Mutating a nanobody against ribosomal protein uL18

The target is bacterial large ribosomal subunit protein uL18: MSQLPTTKTSTKSELRTRRHARVRSRINGTPERPRLAFSKSNRFVSAQLIDDVAGRTLVAAHGRAEKGAKKQVSLSVQAAAVGKEIAQKAKTAGIKTVVFDRAGFSYEGQVKALADAAREGGLAF

The starting nanobody, numbered sequentially along its chain: DVQLVESGGGLVQAGGSLGLSCAASGTDIEYVVMGWYRQAPGKQREMVATSYTEDYKKYADSAKGRFTISRDNAKNTVYLQMNSLKPEDTAVYYCNYRNDAAEYGDENYWGQGTQVTVSS

A model of the two together, with the target as the first chain:
Amino acid sequence: MSQLPTTKTSTKSELRTRRHARVRSRINGTPERPRLAFSKSNRFVSAQLIDDVAGRTLVAAHGRAEKGAKKQVSLSVQAAAVGKEIAQKAKTAGIKTVVFDRAGFSYEGQVKALADAAREGGLAF
Amino acid sequence: DVQLVESGGGLVQAGGSLGLSCAASGTDIEYVVMGWYRQAPGKQREMVATSYTEDYKKYADSAKGRFTISRDNAKNTVYLQMNSLKPEDTAVYYCNYRNDAAEYGDENYWGQGTQVTVSS
Repeated sequence: MSQLPTTKTSTKSELRTRRHARVRSRINGTPERPRLAFSKSNRFVSAQLIDDVAGRTLVAAHGRAEKGAKKQVSLSVQAAAVGKEIAQKAKTAGIKTVVFDRAGFSYEGQVKALADAAREGGLAF
Repeated sequence: DVQLVESGGGLVQAGGSLGLSCAASGTDIEYVVMGWYRQAPGKQREMVATSYTEDYKKYADSAKGRFTISRDNAKNTVYLQMNSLKPEDTAVYYCNYRNDAAEYGDENYWGQGTQVTVSS
């Protein structure tokens, strides 16, 4: 769990990190019900299933550029693909139920695309 | 720059089938979200089907089992096959393009629509 900064001024990155830590402190993944954690950057979307008890990532999926693509793949397209992939890896690992950690993002756009694809791939949450 | 041209609408009897096409130009649909929406008189435009990839698609509850969205990336065209049509499916059907890649910002384009009328 991240501690509060010691300075009066925080960068945008530090403020985002503190918001994420507060949300995550109310969400704990277990081996039986791991935490589905969402991340994104300007170029990529990713997700992990995390066992917070053991401090380990059980499965992960990361959006990638298509080989030979001349343009960036839409983040929503990546999010759907990542959600499908994480659900498939979860099934192979015997994981059926997760706790969704939106990482402080609203349930719209890329987050929704990922969550919907994961649910359609068989994850319960 | 991005243009979407729908075709294939028309009048069909209940229980019939109709195939819609959306030809895109000025873009490459392979890397973006494509969809079909519809708007009946006096109602809000609603999603019918969304295609994220050739293999991942979403449908409204009213369309599941009856409608199929598909894409042909080589022809830069998205399709909506509509089977078992009901009078309630009567609407203007719109093709939708969405691209949220960072290099473009949030782009959202619509075609002009094609009328589908299902008679009793």

All structures here are models, and every effect on binding is predicted from them rather than measured.

The first variant is E103D+Y104D, in CDR3, where Glu103 rests against target Gln72 and Tyr104 against target Lys71. In this mutant, predicted binding is preserved, and the starting design remains the incumbent. Asp103 trades its Gln72 contact for a salt bridge to target Arg43, while Asp104 stays against Lys71 and pairs with its charge. Ion pairs near solvent may only just repay the cost of shedding water and losing the old packing.

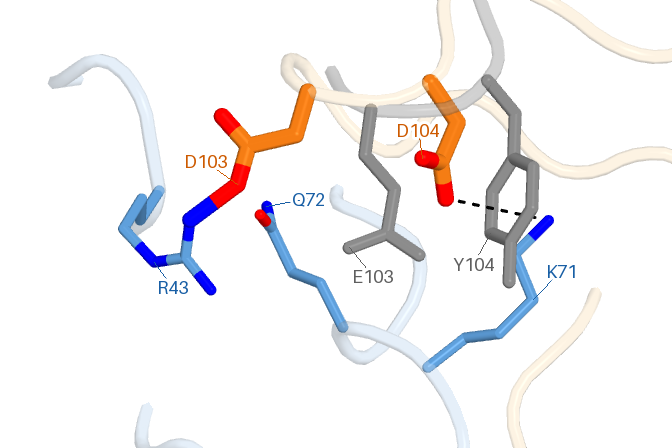
E103D+Y104D with target Arg43, Lys71 and Gln72, showing old side chains in gray, new ones in orange and target residues in blue. Throughout, dashed lines are the polar contacts of just the one model drawn; the text follows the consensus of the predictions, so the two can differ.

A101N enlarges a CDR3 alanine that lies against target Gln72. The model expects binding to fall, so the mutation is dropped. The complex has no reliable pose, which leaves the cause open, though a bulkier amide may be awkward at this point in the loop.

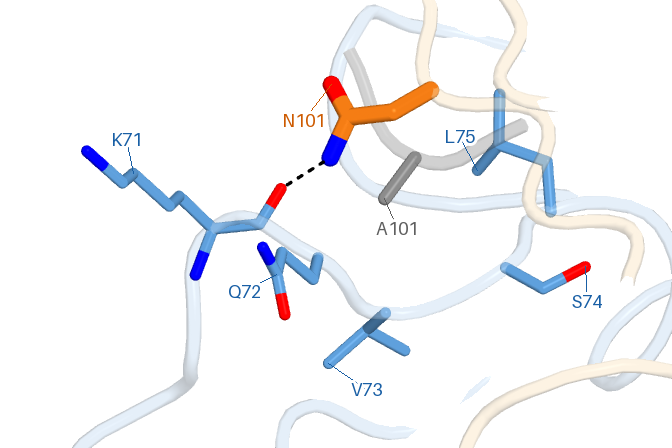
A101N with target residues Lys71 through Leu75.

T53F+K58Y+A101S alters both CDR2 and CDR3. Thr53 only grazes target Val77, Lys58 forms a salt bridge with target Asp116 while sitting near the like charge of target Lys112, and Ala101 touches Gln72. This mutant should bind far less avidly than the incumbent, which stays. The model cannot place it with confidence, and this variant alone cannot tell us which mutation is responsible.

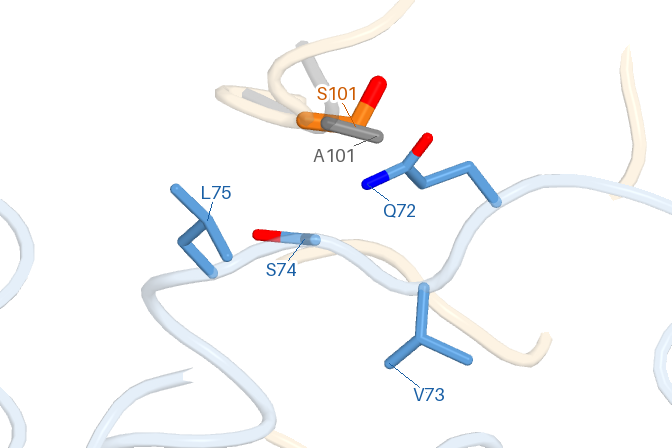
A101S with target residues Gln72 through Leu75.

D28T+T53F combines a change at CDR1 Asp28, which has no consistent contact, with the replacement of Thr53 at the edge of target Val77. The computed outcome is positive for binding, and this becomes the incumbent. Phe53 lies across Ala80, Ala81 and Lys84 on a target helix, and nanobody Tyr97 gains a hydrogen bond to target Lys71. Thr28 still finds no steady partner. Two alanines and a lysine's aliphatic stem make a good bed for an aromatic ring, so I suspect Phe53 contributes most, although the mutations are not separated.

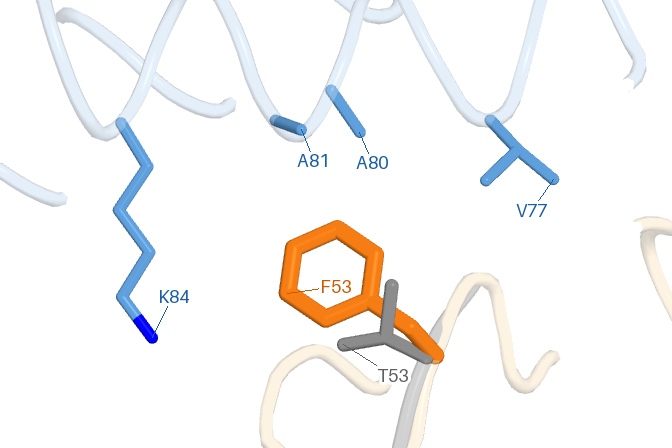
T53F with target Val77, Ala80, Ala81 and Lys84.

D100A removes a well-connected CDR3 carboxylate. Asp100 hydrogen bonds to target Ser74, Ser76 and Gln110 and to the backbone of Leu75 and Ser76, and it nestles against those last two residues. I'd call the mutation a heavy predicted loss for binding, and Asp100 stays. No dependable pose emerges. A methyl group cannot accept hydrogen bonds, so the likely cost is the network that fastens CDR3 to the start of the target helix.

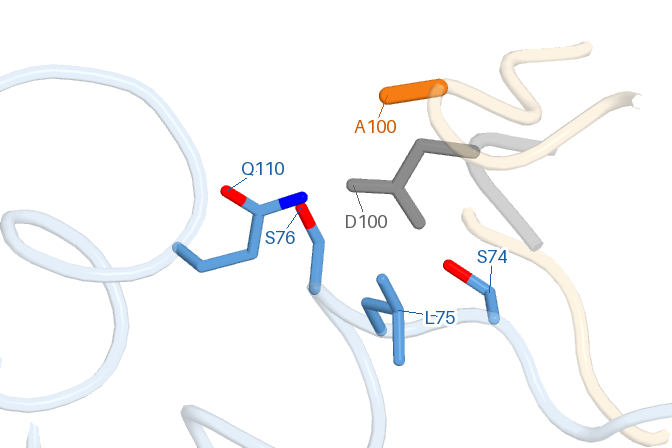
D100A laid onto the earlier design's pose, with target Ser74, Leu75, Ser76 and Gln110.

Next is K58Y+A101S+A102T. In the incumbent, Lys58 pairs with target Glu120, Ala101 touches target Gln72 and Ala102 touches target Asn42. With these mutations the complex is predicted to form much less readily, and none is kept. The binding mode is uncertain. K58Y and A101S also featured in the earlier triple mutant, which casts suspicion on one or both.

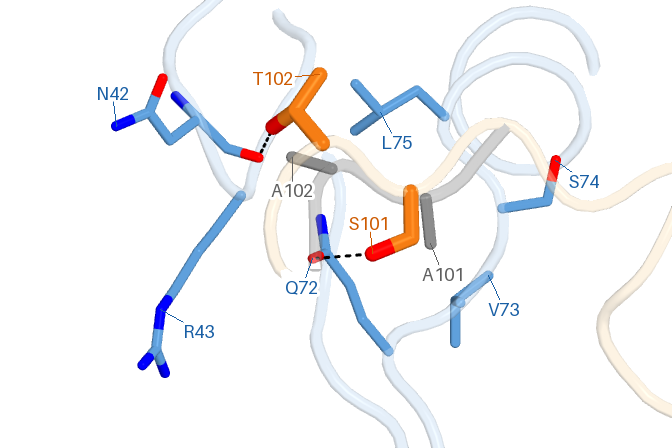
A101S and A102T with target Asn42, Arg43 and Gln72 through Leu75.

A101S alone adds a hydroxyl to the alanine beside target Gln72. Modelled binding is essentially unchanged, so the incumbent keeps Ala101. The serine holds the contact and hydrogen bonds to Gln72, perhaps merely replacing a bond to water. Since it is tolerated, K58Y becomes the stronger suspect in both triple mutants.

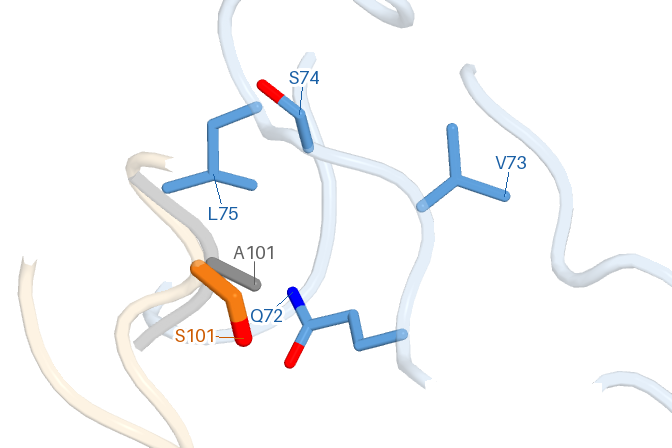
A101S with target residues Gln72 through Leu75.

K58A trims away the CDR2 lysine that pairs with target Glu120. Here the model expects binding to fall steeply, and Lys58 is retained. There is no trustworthy pose to inspect. Alanine and tyrosine both lack the positive charge, so the simplest reading of all the position 58 variants is that the acidic patch at target Asp116 and Glu120 needs a cationic partner.

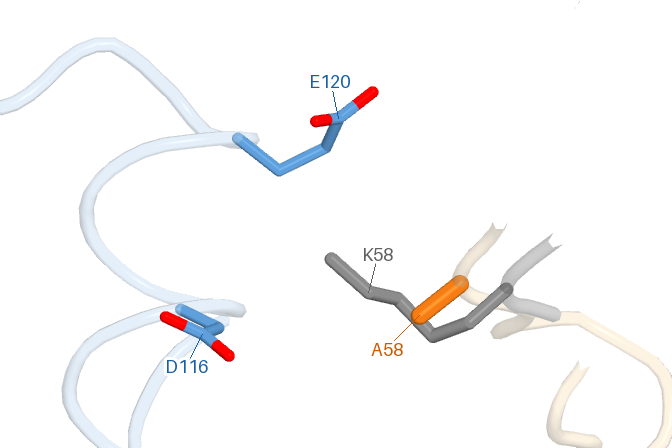
K58A with target Asp116 and Glu120.

A102T+E103D+Y104D rebuilds a stretch of CDR3. Ala102 touches target Asn42, Glu103 lies against target Gln72 with a backbone hydrogen bond, and Tyr104 leans on target Lys71. This mutant should bind more avidly than the incumbent, and it takes over with all three mutations. Thr102 keeps the Asn42 packing and adds hydrogen bonds to the Asn42 backbone and, through the main chain, to Gln72. Asp103 retains the backbone bond and bridges to target Arg43, while Asp104 pairs with Lys71. The aspartates alone were neutral in the starting design, so Thr102 may make the difference, perhaps by steadying the loop, but the backgrounds differ and the effect could be joint.

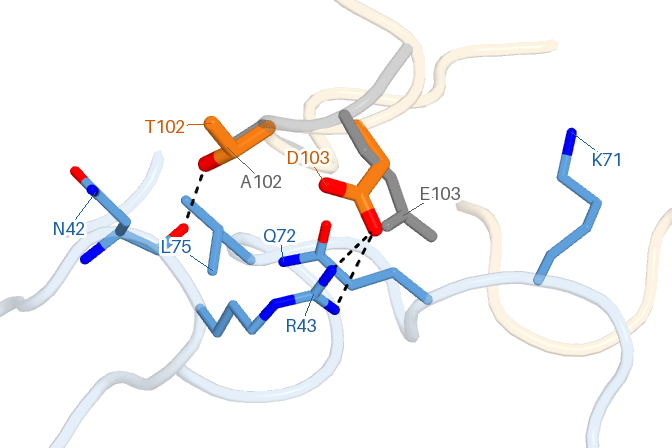
A102T and E103D with target Asn42, Arg43, Lys71, Gln72 and Leu75.

F53W+D100Q enlarges the ring covering target Ala80, Ala81 and Lys84 and replaces the aspartate bonded to target Ser74, Leu75, Ser76 and Gln110. The computed result is strongly negative for binding, and the incumbent stands. The model finds no convincing arrangement. Glutamine is longer than aspartate and uncharged, and given D100A it could account for the loss by itself, so we learn little about tryptophan at 53.

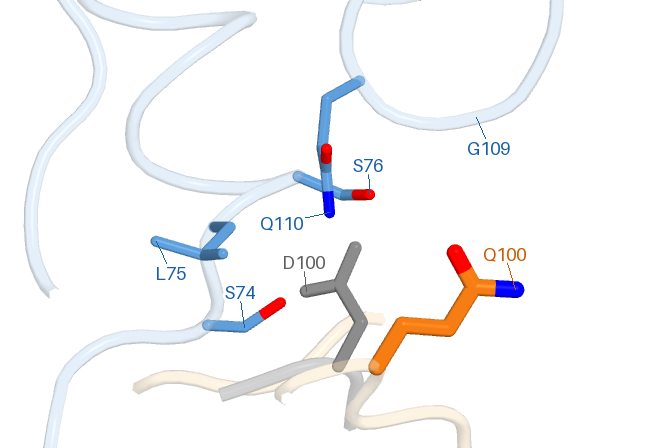
D100Q laid onto the earlier design's pose, with target Ser74, Leu75, Ser76, Gly109 and Gln110.

F53T+A101N+T102S changes the phenylalanine on the target helix, the alanine against target Gln72 and the threonine bonded to target Asn42 and Gln72. I'd call it a loser for predicted binding, and it is set aside. Thr53 merely brushes target Val77, Ser102 has no lasting contact, and the salt bridge from Asp104 to target Lys71 disappears. Asn101 does fit this time, packing along target Gln72 through Leu75 and hydrogen bonding to the backbone of Arg43 and Val73. Those additions apparently cannot offset the losses, though no single mutation can be blamed.

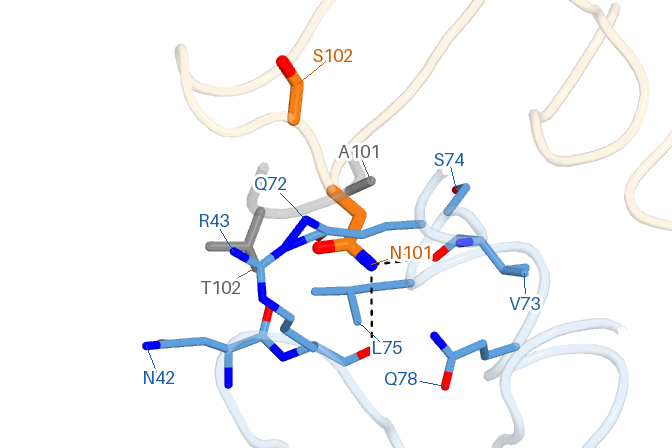
A101N and T102S with target Asn42, Arg43, Gln72 through Leu75, and Gln78.

In T27K+D100Q, CDR1 Thr27 starts in marginal contact with target Lys71, and Asp100 in its network around target Ser74 and Ser76. Upon mutation, the modelled complex forms far less readily, so neither change is adopted. Its geometry is unresolved. A lysine near Lys71 could be repelled, but D100Q is common to this variant and F53W+D100Q and is the more economical explanation.

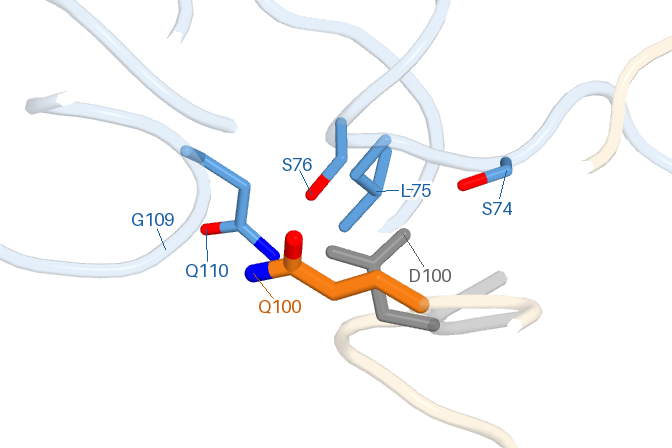
D100Q laid onto the earlier design's pose, with target Ser74, Leu75, Ser76, Gly109 and Gln110.

N99Q+D100E lengthens two adjacent CDR3 side chains by a methylene each. Asn99 only skims target Lys71 and Ser74, while Asp100 holds the serines, Leu75 and Gln110 of the target. Predicted binding is greatly diminished, and the incumbent is unchanged. Again no pose is secure. Glutamate preserves the charge, so the site probably demands aspartate's short reach as well, although N99Q may share the blame.

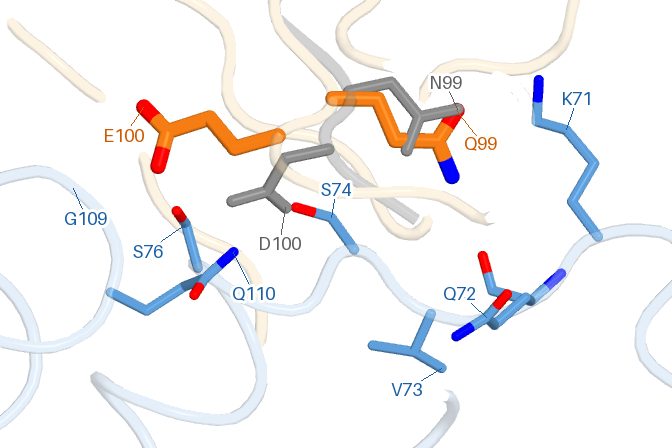
N99Q+D100E laid onto the earlier design's pose, with target Lys71 through Ser74, Ser76, Gly109 and Gln110.

T28V+Y52N+D103F touches all three CDRs. Thr28 now lightly contacts target Lys71, Tyr52 packs against target Ser76, Ala80 and Ala113, and Asp103 bridges to target Arg43 and makes a backbone bond to Gln72. The model expects binding to drop sharply, and the variant is discarded. Without a credible pose I can only infer that losing an aromatic ring from the helical surface, the charge opposite Arg43, or both is costly.

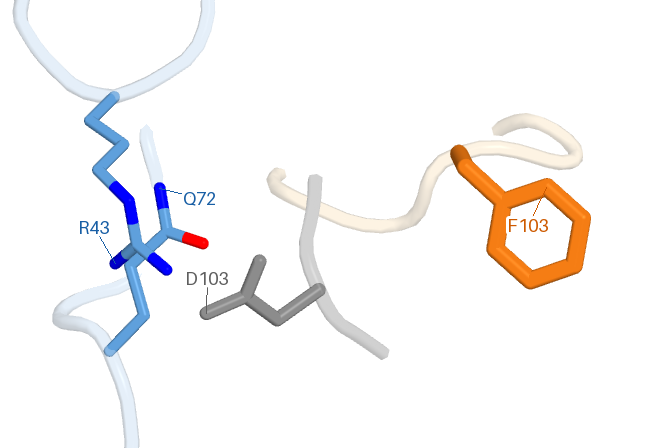
D103F laid onto the earlier design's pose, with target Arg43 and Gln72.

K57A shortens a CDR2 lysine that makes no sustained contact with the target. The mutant should bind more avidly than the incumbent, and it replaces it. Ala57 makes no steady contact either, but neighboring Lys58 now packs against target Asp116, while nanobody Glu107 loses a salt bridge to target Lys71. The contacts do not clearly explain the gain. Removing the lysine may let Lys58 settle better, or reduce repulsion from a generally basic target.

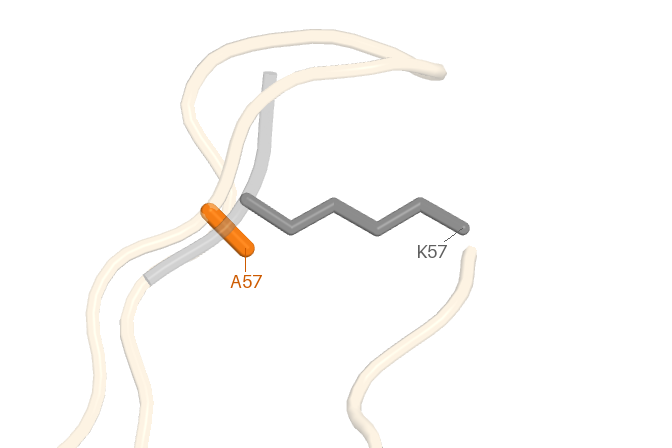
K57A, with no target residue close enough to be drawn.

A101S returns in this new background, where Ala101 still rests on target Gln72. The computed outcome is flat for binding, and alanine stays. Serine keeps the packing, this time without the hydrogen bond, which suggests that its hydroxyl has little to offer here.

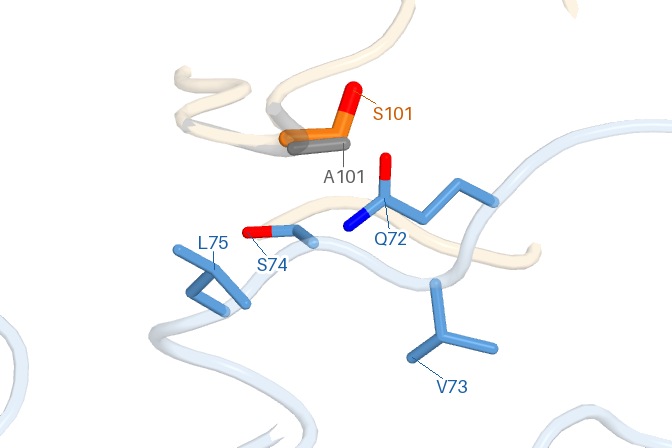
A101S with target residues Gln72 through Leu75.

A101H+T102I puts an imidazole in place of the alanine against target Gln72, and a hydrocarbon side chain in place of the threonine bonded to target Asn42 and Gln72. I'd call this a predicted setback for binding, and the incumbent holds. His101 and Ile102 still pack against Gln72 and Asn42 respectively, but position 102 loses its hydrogen bonds and Asp103 loses its backbone bond to Gln72. The missing hydroxyl and the extra bulk could each disturb the loop's alignment.

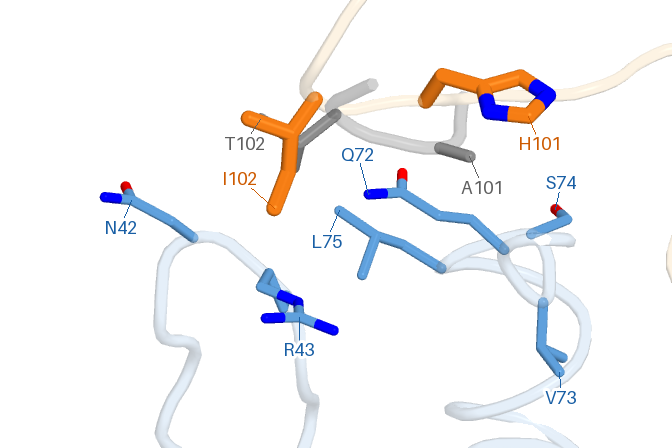
A101H+T102I with target Asn42, Arg43 and Gln72 through Leu75.

The best design carries D28T+T53F+K57A+A102T+E103D+Y104D. It is predicted to bind far better than the start, and its interface is modelled with confidence: DVQLVESGGGLVQAGGSLGLSCAASGTTIEYVVMGWYRQAPGKQREMVATSYFEDYAKYADSAKGRFTISRDNAKNTVYLQMNSLKPEDTAVYYCNYRNDATDDGDENYWGQGTQVTVSS

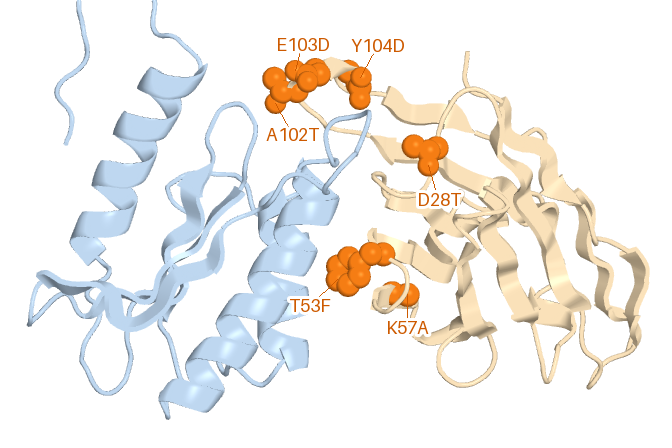
The whole final complex, with the target in pale blue, the nanobody in pale orange and side chains that differ from the start as orange spheres.

On the target's helical face, the predictions favor aromatic side chains from CDR2: Phe53 over target Ala80, Ala81 and Lys84, Tyr52 over Ser76, Ala80 and Ala113, and Tyr56 over Ala80, Ala117 and Glu120. They also favor a positive charge at nanobody position 58, facing target Asp116 and Glu120, and alanine over lysine at 57.

Along the target's loops, they favor precise polar contacts. Nanobody Asp100 is the apparent anchor, with a short carboxylate engaging target Ser74, Leu75, Ser76 and Gln110. Position 101 does best small, as alanine or serine, and threonine suits 102, where it bonds to the target's Asn42 backbone. Aspartates at 103 and 104 complement target Arg43 and Lys71, though without Thr102 they brought no predicted gain. Nanobody Tyr31, never mutated, packs on target Glu66, Ala69, Lys71 and Val73 and pairs backbones with Ser74, while Thr27 and Tyr97 hydrogen bond to Lys71.

Above all, the predictions argue against replacing Asp100 or neutralizing Lys58. More tentatively, they discourage shrinking the CDR2 aromatics or adding bulk at 101 and 102.